Target, holo-[acyl-carrier-protein] synthase from Filifactor alocis (the sequence may be one domain of it): MVKGVGVDIVSIKRMSNLCSKHPRTIDRLFTEKEKYYFKQKNNSIETIASFFAVKESVAKALGTGFVGFSMKDIEIFHDSYGKPYVTLYSNARMALEEKEISYVHISISHERDNAIAFCVME
Starting binder, a nanobody (VHH): EVQLQASGGGLVQAGGSLRLSCAASRSISSLLLLGWYRQAPGKQRELVASIISNGNKFYPDSVKGRFAISRDNAENTVYLQMNSLKPEDTAVYYCNTQGRSVKQFWGQGTQVTVSS

The two are predicted to dock like this:
């Protein structure tokens, strides 16, 4: 049974401006593991925007937004086929457990102008 | 349900080495993320090593070059090799796993104490 859905669209140009004008914002939004992954992708703005969109879509699917937890509490990783998954920490983890969510499904798409992420929780 | 049992902690002099083991109750070949965390008294639990299903490993700067994570799928065991140990590495060390489910499983901790 679906227990939540969320979608978010992120402008790649706006993300590029954020990264260039406020570089320490990346440190507040992303974990050390995620920043390591960005470096492997040559700090691709598409990748960074996609991760931001995932975090937003997960928070929307939880139904709370970022109340009581931060962007770093939703961490993205990929399997060997490039499929994205999330690990949730602290109060984001507790929100999953309170809703008895077993699976968090993530899909990402992007093109030149935008990145989109879709989240289904069951 | 995955049950995890961490072992291999102990007292060691600065500069020494320890190898931690984390035995799983079932096959680890299907798990996506395996990790080692540590928690010193009065501090938050922090990641010290992780390995994902494709073999990619991550280490924070505080341990990079000194710690090595590995897995042995035949023995259903994850290892943490800790070299060049420092007093600041003193902590309780925990292993954890996550599969395709978002559910995480944690082992009981093993104490590592590094004397100067």
């Amino acid at each position: 049974m679906v227990k939540g859905v969320g979608v978010d669209i992120v402008s790649i140009k706006r993300m590029s401006n954020l990264c260039s004008k406020h570089p320490r914002t990346i440190d507040r939004l992303f974990t050390e593991k995620e920043k390591y992954y960005f470096k492997q992708k040559n700090n691709s703005i598409e990748t960074i925007a996609s991760f931001f969109a995932v975090k937003e879509s997960v928070a929307k699917a939880l139904g709370t937004g970022f109340v009581g937890f931060s962007m770093k509490d939703i961490e993205i990783f990929h399997d060997s086929y490039g499929k994205p998954y999330v690990t949730l920490y602290s109060n984001a983890r507790m929100a999953l457990e309170e809703k008895e969510i077993s699976y968090v499904h993530i899909s990402i798409s992007h093109e030149r102008d935008n990145a989109i992420a879709f989240c289904v929780m069951e | 349900e995955v049950q995890l049992q961490a072992s291999g902690g102990g007292l060691v002099q600065a500069g020494g080495s320890l190898r931690l083991s984390c035995a799983a109750s079932r096959s680890i070949s299907s798990l996506l993320l395996l990790g080692w965390y540590r928690q010193a008294p009065g501090k938050q639990r922090e990641l010290v090593a992780s390995i994902i299903s494709n073999g990619n490993k991550f280490y924070p700067d505080s341990v990079k070059g000194r710690f090595a994570i590995s897995r042995d799928n035949a023995e259903n065991t994850v290892y943490l090799q800790m070299n060049s140990l420092k007093p600041e590495d003193t902590a309780v060390y925990y292993c954890n796993t996550q599969g395709r489910s978002v559910k995480q499983f944690w082992g009981q901790g093993t104490q590592v104490t590094v004397s100067s």

Residues are numbered sequentially along each chain as shown, not by an antibody scheme. The structures and the direction of every change in binding come from computation; none has been confirmed by measurement. The site on the target combines a helical patch (E32, K33, Y36, Y37), neighboring strands (F77 to D79, Y85 to L88, S102 to V104), the loop residues S80 and Y89, and a second helix carrying R93 and L96. In the starting model, binder CDR1 places L32 and L33 on target F77. CDR2 sets F58 on the E32/K33/Y36 patch and N54 against S80. In CDR3, Q98 hydrogen-bonds to T87 and the backbone of V86, S101 and V102 meet S102, and Q104 bonds to the backbone of L88. Each round below changes the parent, meaning the best design so far.

Round 1 makes F58I in CDR2. In terms of binding the target, F58I presumably makes the binder inferior to the parent, which is kept. In the parent, the F58 ring packs against target E32, K33 and Y36. I58 still packs on K33 and Y36 but no longer on E32. The likely reason is size: isoleucine is nonpolar too, but it lacks the broad, flat ring that covers this patch.

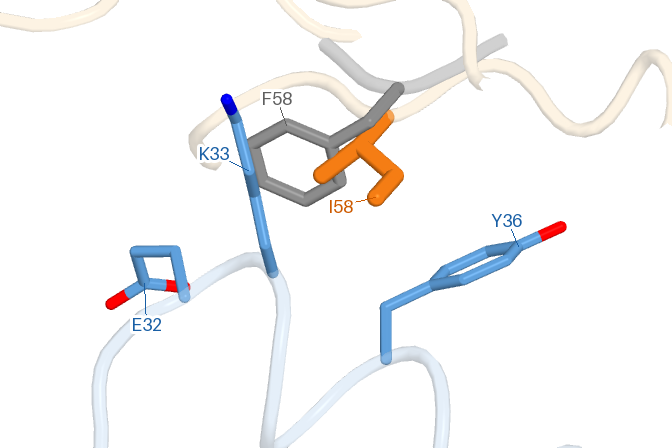
F58I, with the old side chain in gray, the new one in orange and target residues E32, K33 and Y36 in blue. Dashes in these pictures mark polar contacts in a single prediction; the discussion ignores those that don't recur across predictions.

Round 2 makes three changes in CDR3: R100Y, S101Y and Q104E. If the trio is tested, it should come out far behind the parent, which stays. In the parent, R100 lies lightly against target Y85 and Y103, S101 hydrogen-bonds to the backbone of S102 and packs on Y103, and Q104 bonds to the backbone of L88 while packing on R93. The model finds no pose it trusts for the variant, so the new contacts cannot be read. Two added rings may be too bulky here, but the changes are not separated.

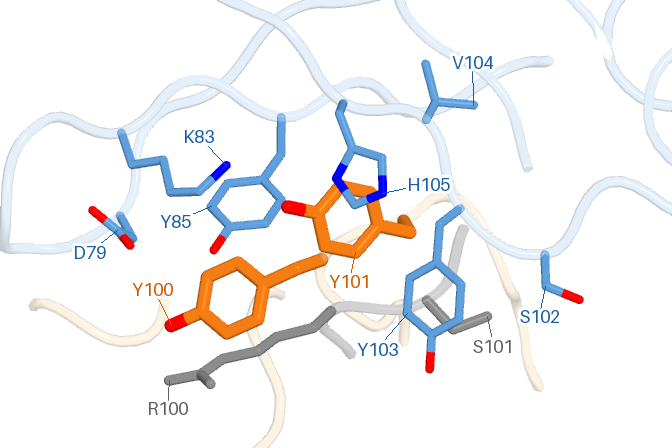
R100Y and S101Y laid onto the earlier pose, near target Y85, S102, Y103 and V104.

Round 3 combines S53N in CDR2 with R100P and Q104D in CDR3. Given these changes, the model would expect binding that is greatly diminished, and the parent stays. S53 only grazes target D79 and S80, R100 grazes Y85 and Y103, and Q104 holds the L88 backbone and R93. Again no reliable pose emerges. Proline restricts the backbone and removes the arginine's charge, which may disturb CDR3, though any of the three could be responsible.

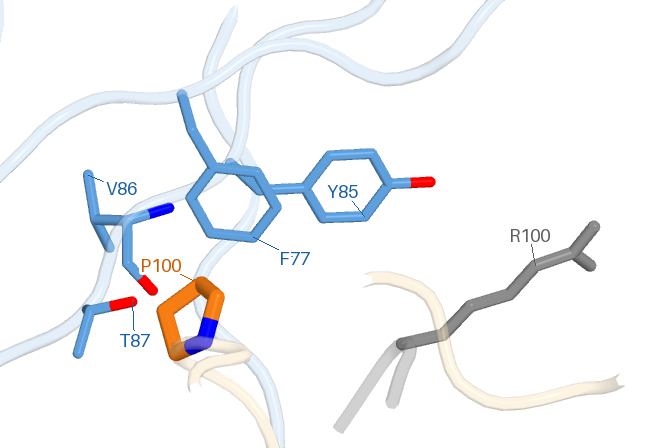
R100P laid onto the earlier pose, near target F77, Y85, V86 and T87.

Round 4 pairs F58N in CDR2 with S101W in CDR3. In terms of binding the target, the pair presumably makes the binder far inferior to the parent, which is retained. One change removes the ring that packs on target E32, K33 and Y36; the other replaces a small residue beside S102 and Y103 with a very large one. The complex is not predicted with confidence. Lost nonpolar surface at 58 and crowding at 101 are both plausible causes, and this round cannot divide the blame.

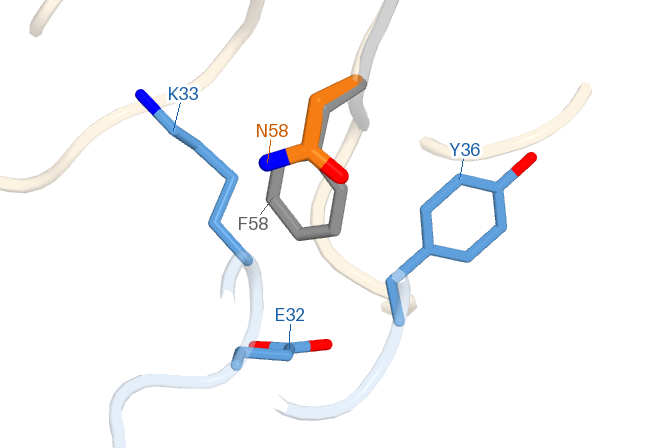
F58N laid onto the earlier pose, near target E32, K33 and Y36.

Round 5 makes Q98L and R100K, both in CDR3. If they are tested together, the variant should come out far behind the parent, which does not change. The Q98 side chain hydrogen-bonds to target T87 and to the backbone of V86, while R100 makes only light contact with Y85 and Y103. The variant has no dependable pose. Leucine cannot form the glutamine's hydrogen bonds, a likely part of the loss; R100K keeps the positive charge, but its share is unknown.

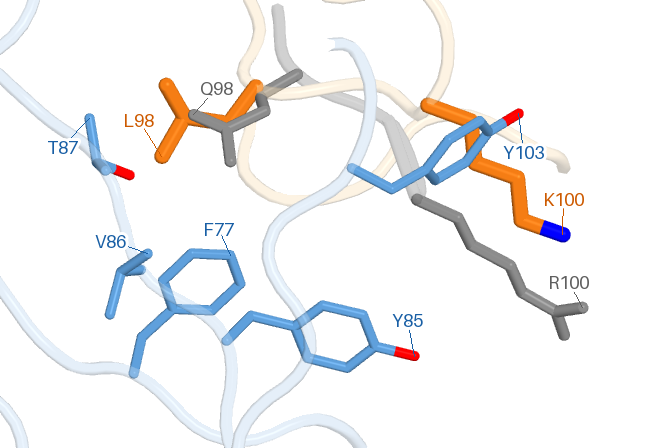
Q98L and R100K laid onto the earlier pose, near target Y85, V86, T87 and Y103.

Round 6 makes S30R in CDR1 and S101A in CDR3. Given this pair, the model would expect binding that is improved, and the variant becomes the new parent. Residue 30 has no steady target contact before or after. A101 keeps its packing on target Y103 but gives up the serine's hydrogen bond to the S102 backbone, and V102 loses a backbone hydrogen bond to R93. The contact list therefore does not explain the gain. A small nonpolar residue may simply suit the face of Y103, but S30R could also contribute.

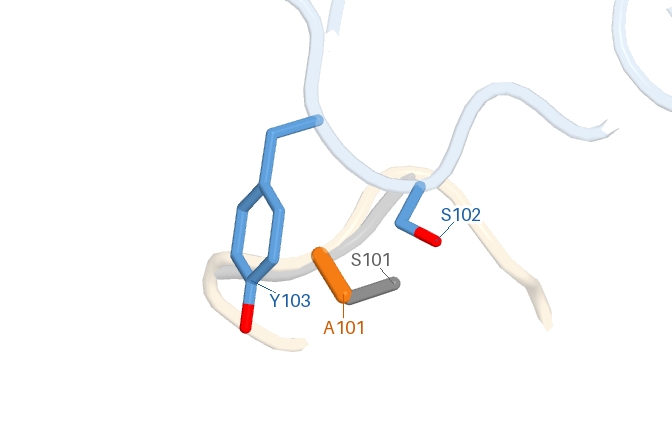
S101A beside target S102 and Y103.

Round 7 makes I52D in CDR2. In terms of binding the target, I52D presumably makes the binder superior to the parent, and it is carried forward. I52 brushes against target H78; D52 has no steady contact in this model. The change stands alone, so the predicted gain belongs to it, but the contacts do not show where it comes from.

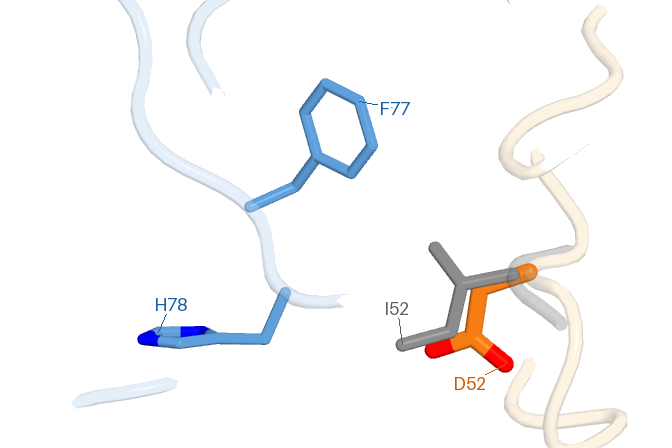
I52D near target F77 and H78.

Round 8 combines L33Y in CDR1, S53T in CDR2 and V102Y in CDR3. If the three are tested together, the variant should come out far behind the parent, which stays. In the parent, L33 packs on target F77, the S53 side chain hydrogen-bonds to the S80 backbone, and V102 packs on L96, S102 and V104 while pairing backbone to backbone with S102. The variant yields no trustworthy pose. Tyrosine is much larger than valine and may not fit among those residues, but the other two changes remain possible causes.

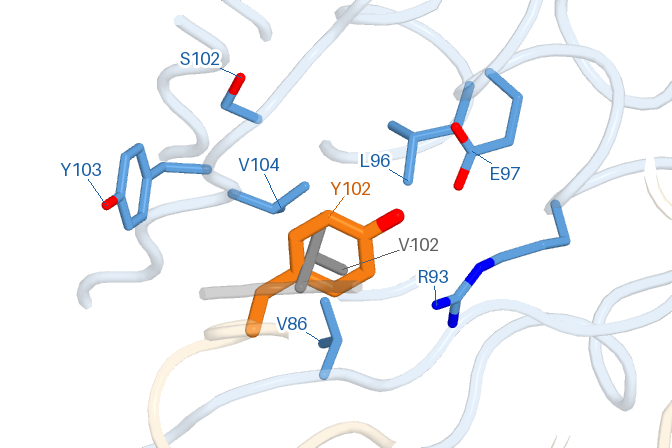
V102Y near target R93, L96, S102, Y103 and V104.

Round 9 makes L33Y in CDR1 and K57N in CDR2. Given this pair, the model would expect binding that is greatly diminished, and the parent is kept. Here the contacts are visible: Y33 leaves target F77 and packs on target K33 instead, while residue 57 grazes Y36 before and after. Elsewhere, binder Y37 loses its packing on target Y89, and the D61 backbone loses a hydrogen bond to E32. The bulkier, more polar tyrosine probably fits less well against F77 than leucine does.

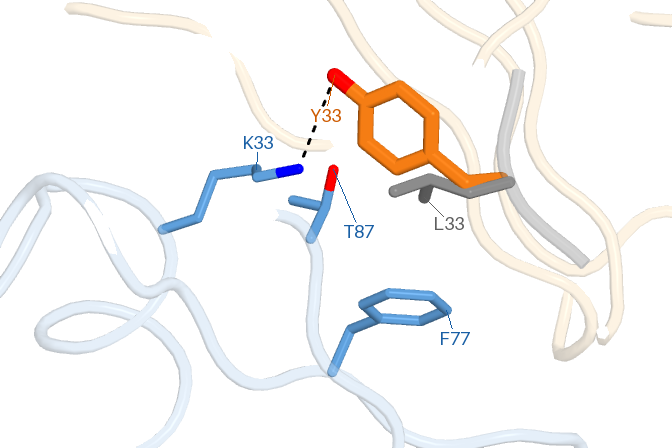
L33Y near target K33, F77 and T87.

Round 10 makes L34M in CDR1 with S53A and K57I in CDR2. In terms of binding the target, the trio presumably makes the binder superior to the parent, and it becomes the new parent. Residue 34 has no steady target contact, and residue 57 still only grazes Y36. A53 loses the serine's side-chain bond to S80 but pairs backbone to backbone with H78 and packs on D79 and S80. D52 now packs on F77 and H78 and hydrogen-bonds to the H78 backbone. Binder Y37 loses its contacts with Y89, and N54 its packing on S80. A closer CDR2 fit along the H78 strand may outweigh those losses, though no single change can claim the gain.

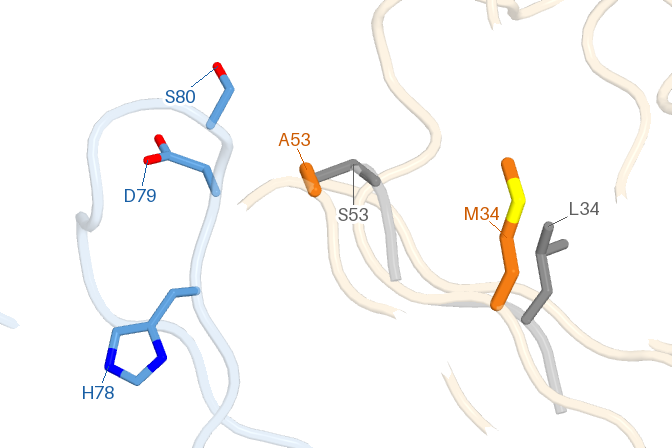
S53A and L34M near target H78, D79 and S80.

Round 11 makes F58D in CDR2. If F58D is tested, it should come out far behind the parent, which stays. F58 packs on target E32, K33 and Y36, and with aspartate the model has no pose it trusts. The change is isolated, so the loss is its own. Aspartate removes the ring and probably sets a negative charge near that of E32.

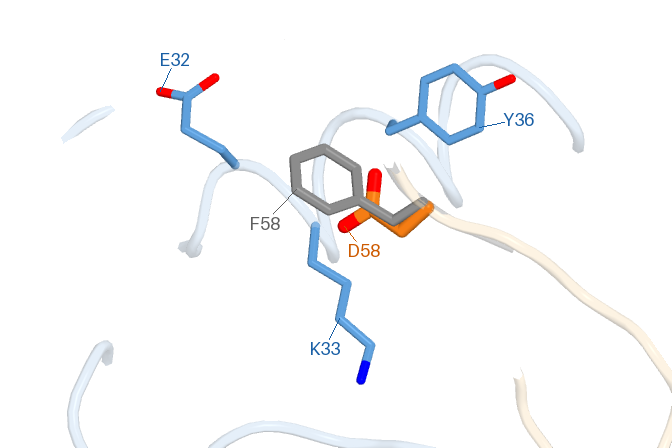
F58D laid onto the earlier pose, near target E32, K33 and Y36.

Round 12 makes S50L and I57F, both in CDR2. Given this pair, the model would expect binding that is greatly diminished, and the parent stays. L50 touches target K33 as lightly as S50 did, and F57 loses the faint contact with Y36. D52 even gains a salt bridge with K33. These small shifts do not account for so large a loss.

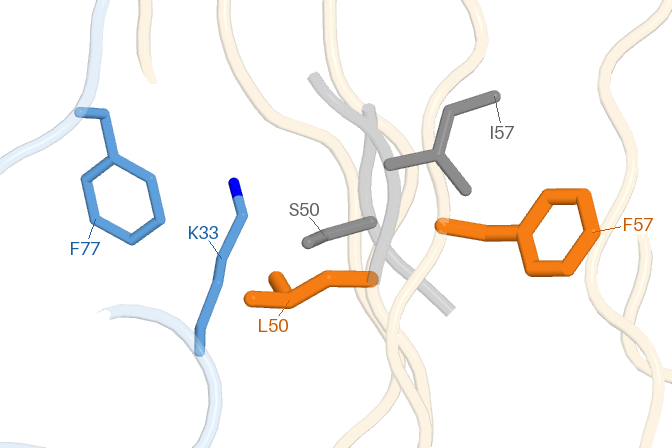
S50L and I57F near target K33 and F77.

Round 13 makes R100I and Q104V in CDR3. In terms of binding the target, the pair presumably makes the binder far inferior to the parent, which is kept. R100 now packs on target Y85, and Q104 lies lightly against T87, L88 and R93. The variant has no confident placement. Both replacements trade polar side chains for nonpolar ones, which may suit this edge of the site poorly, but their effects are not separated.

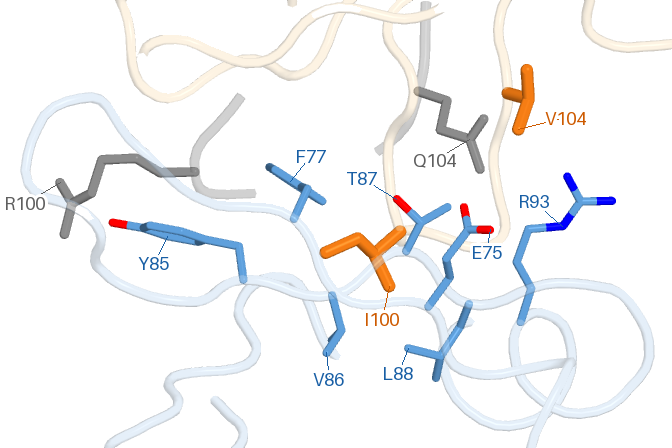
R100I and Q104V laid onto the earlier pose, near target Y85, T87, L88 and R93.

Round 14 makes D52E and N54Y in CDR2. If the pair is tested, it should come out behind the parent, which stays. D52 packs on target F77 and H78 and bonds to the H78 backbone; E52 instead forms a salt bridge with K33. Y54 packs on S80 rather than H78, and A53 loses its backbone pairing with H78 and its packing on D79 and S80. Q104 regains its bond to the L88 backbone, and binder Y37 its bond to Y89. Glutamate keeps the charge but is longer, which may be why it settles elsewhere.

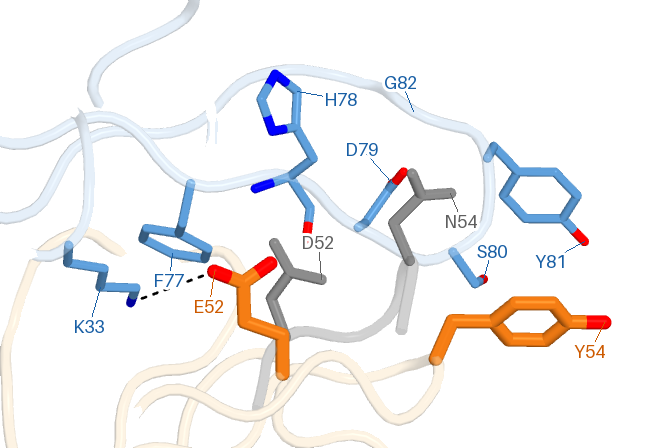
D52E and N54Y near target K33, H78, D79 and S80.

Round 15 makes D52L and I57L in CDR2. Given this pair, the model would expect binding that is diminished, and the parent is kept. L52 still packs on target F77 but loses H78, including the hydrogen bond to its backbone, which a leucine side chain cannot make. A53 loses its pairing with H78 and its packing on D79, and L32 also leaves D79. Binder L47 gains packing on target K33, N54 on S80 and Q104 on T87. L57 grazes Y36 just as I57 did.

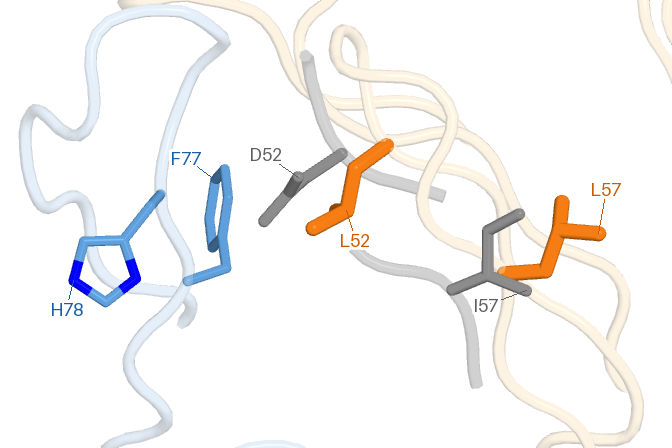
D52L and I57L near target F77 and H78.

Round 16 makes N56T in CDR2 and R100G in CDR3. In terms of binding the target, the pair presumably makes the binder inferior to the parent, which stays. N56 packs on target Y37, whereas T56 only skims Y37 and Q40. R100 packs on Y85, whereas G100 barely meets Y85 and Y103. N54 gains a backbone pairing with H78. Glycine has no side chain to cover Y85, a likely part of the loss, with N56T as another candidate.

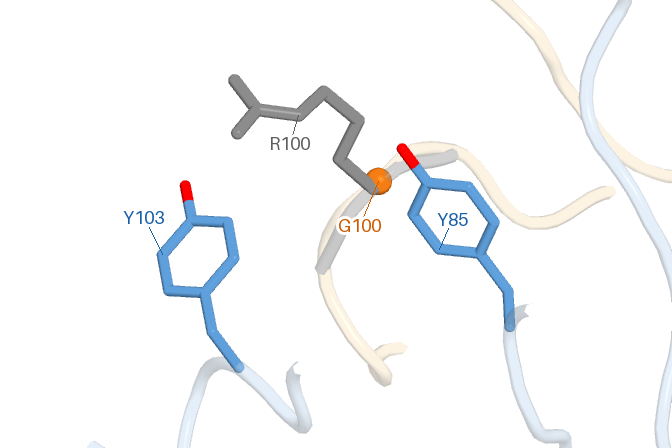
R100G near target Y85 and Y103.

The best design is therefore the parent set in round 10, carrying S30R, L34M, I52D, S53A, K57I and S101A. It is predicted to bind far better than the start, with a confidently modeled interface.

Final binder: EVQLQASGGGLVQAGGSLRLSCAASRSISRLLLMGWYRQAPGKQRELVASIDANGNIFYPDSVKGRFAISRDNAENTVYLQMNSLKPEDTAVYYCNTQGRAVKQFWGQGTQVTVSS

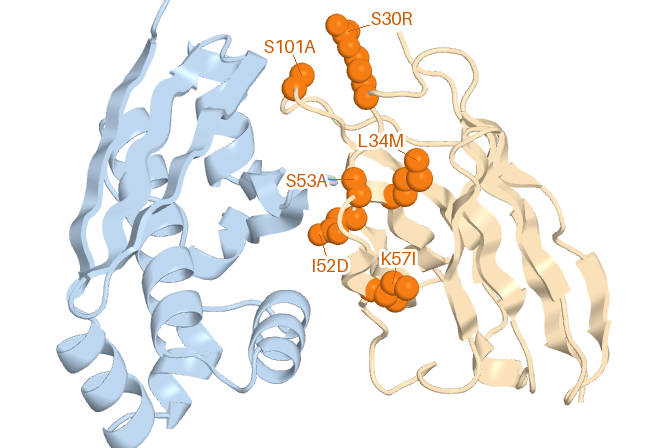
The whole final complex, with the target in pale blue, the binder in pale orange and the changed side chains as orange spheres.

Taken together, the predictions favor a binder that covers the target's nonpolar and aromatic surfaces while answering its exposed strand backbone with hydrogen bonds. Position 58 is the clearest case: it wants a large aromatic side chain over E32, K33 and Y36. Isoleucine alone is worse and aspartate alone far worse, and asparagine fails in a pair. Position 52 favors aspartate over the original isoleucine; in the final model it reaches F77 and H78, and glutamate and leucine both lose, though each comes with a second change. Alanine at 53 sits well beside H78, D79 and S80, but its benefit is not isolated.

Leucine at 33 suits F77, and tyrosine there appears in two much weaker variants. In CDR3, the predictions favor keeping Q98 for V86 and T87, a small residue at 101 beside Y103, and V102 among L96, S102, Y103 and V104. Arginine at 100, against Y85, is best left alone: tyrosine, proline, lysine, isoleucine and glycine all appear only in losing combinations. Q104 likewise has no successful replacement, though its contacts are light or absent in the final model. What to avoid, with more doubt where changes came together, is a small polar or acidic residue at 58, bulk at 101 or 102, and loss of the polar side chains at 98 and 100.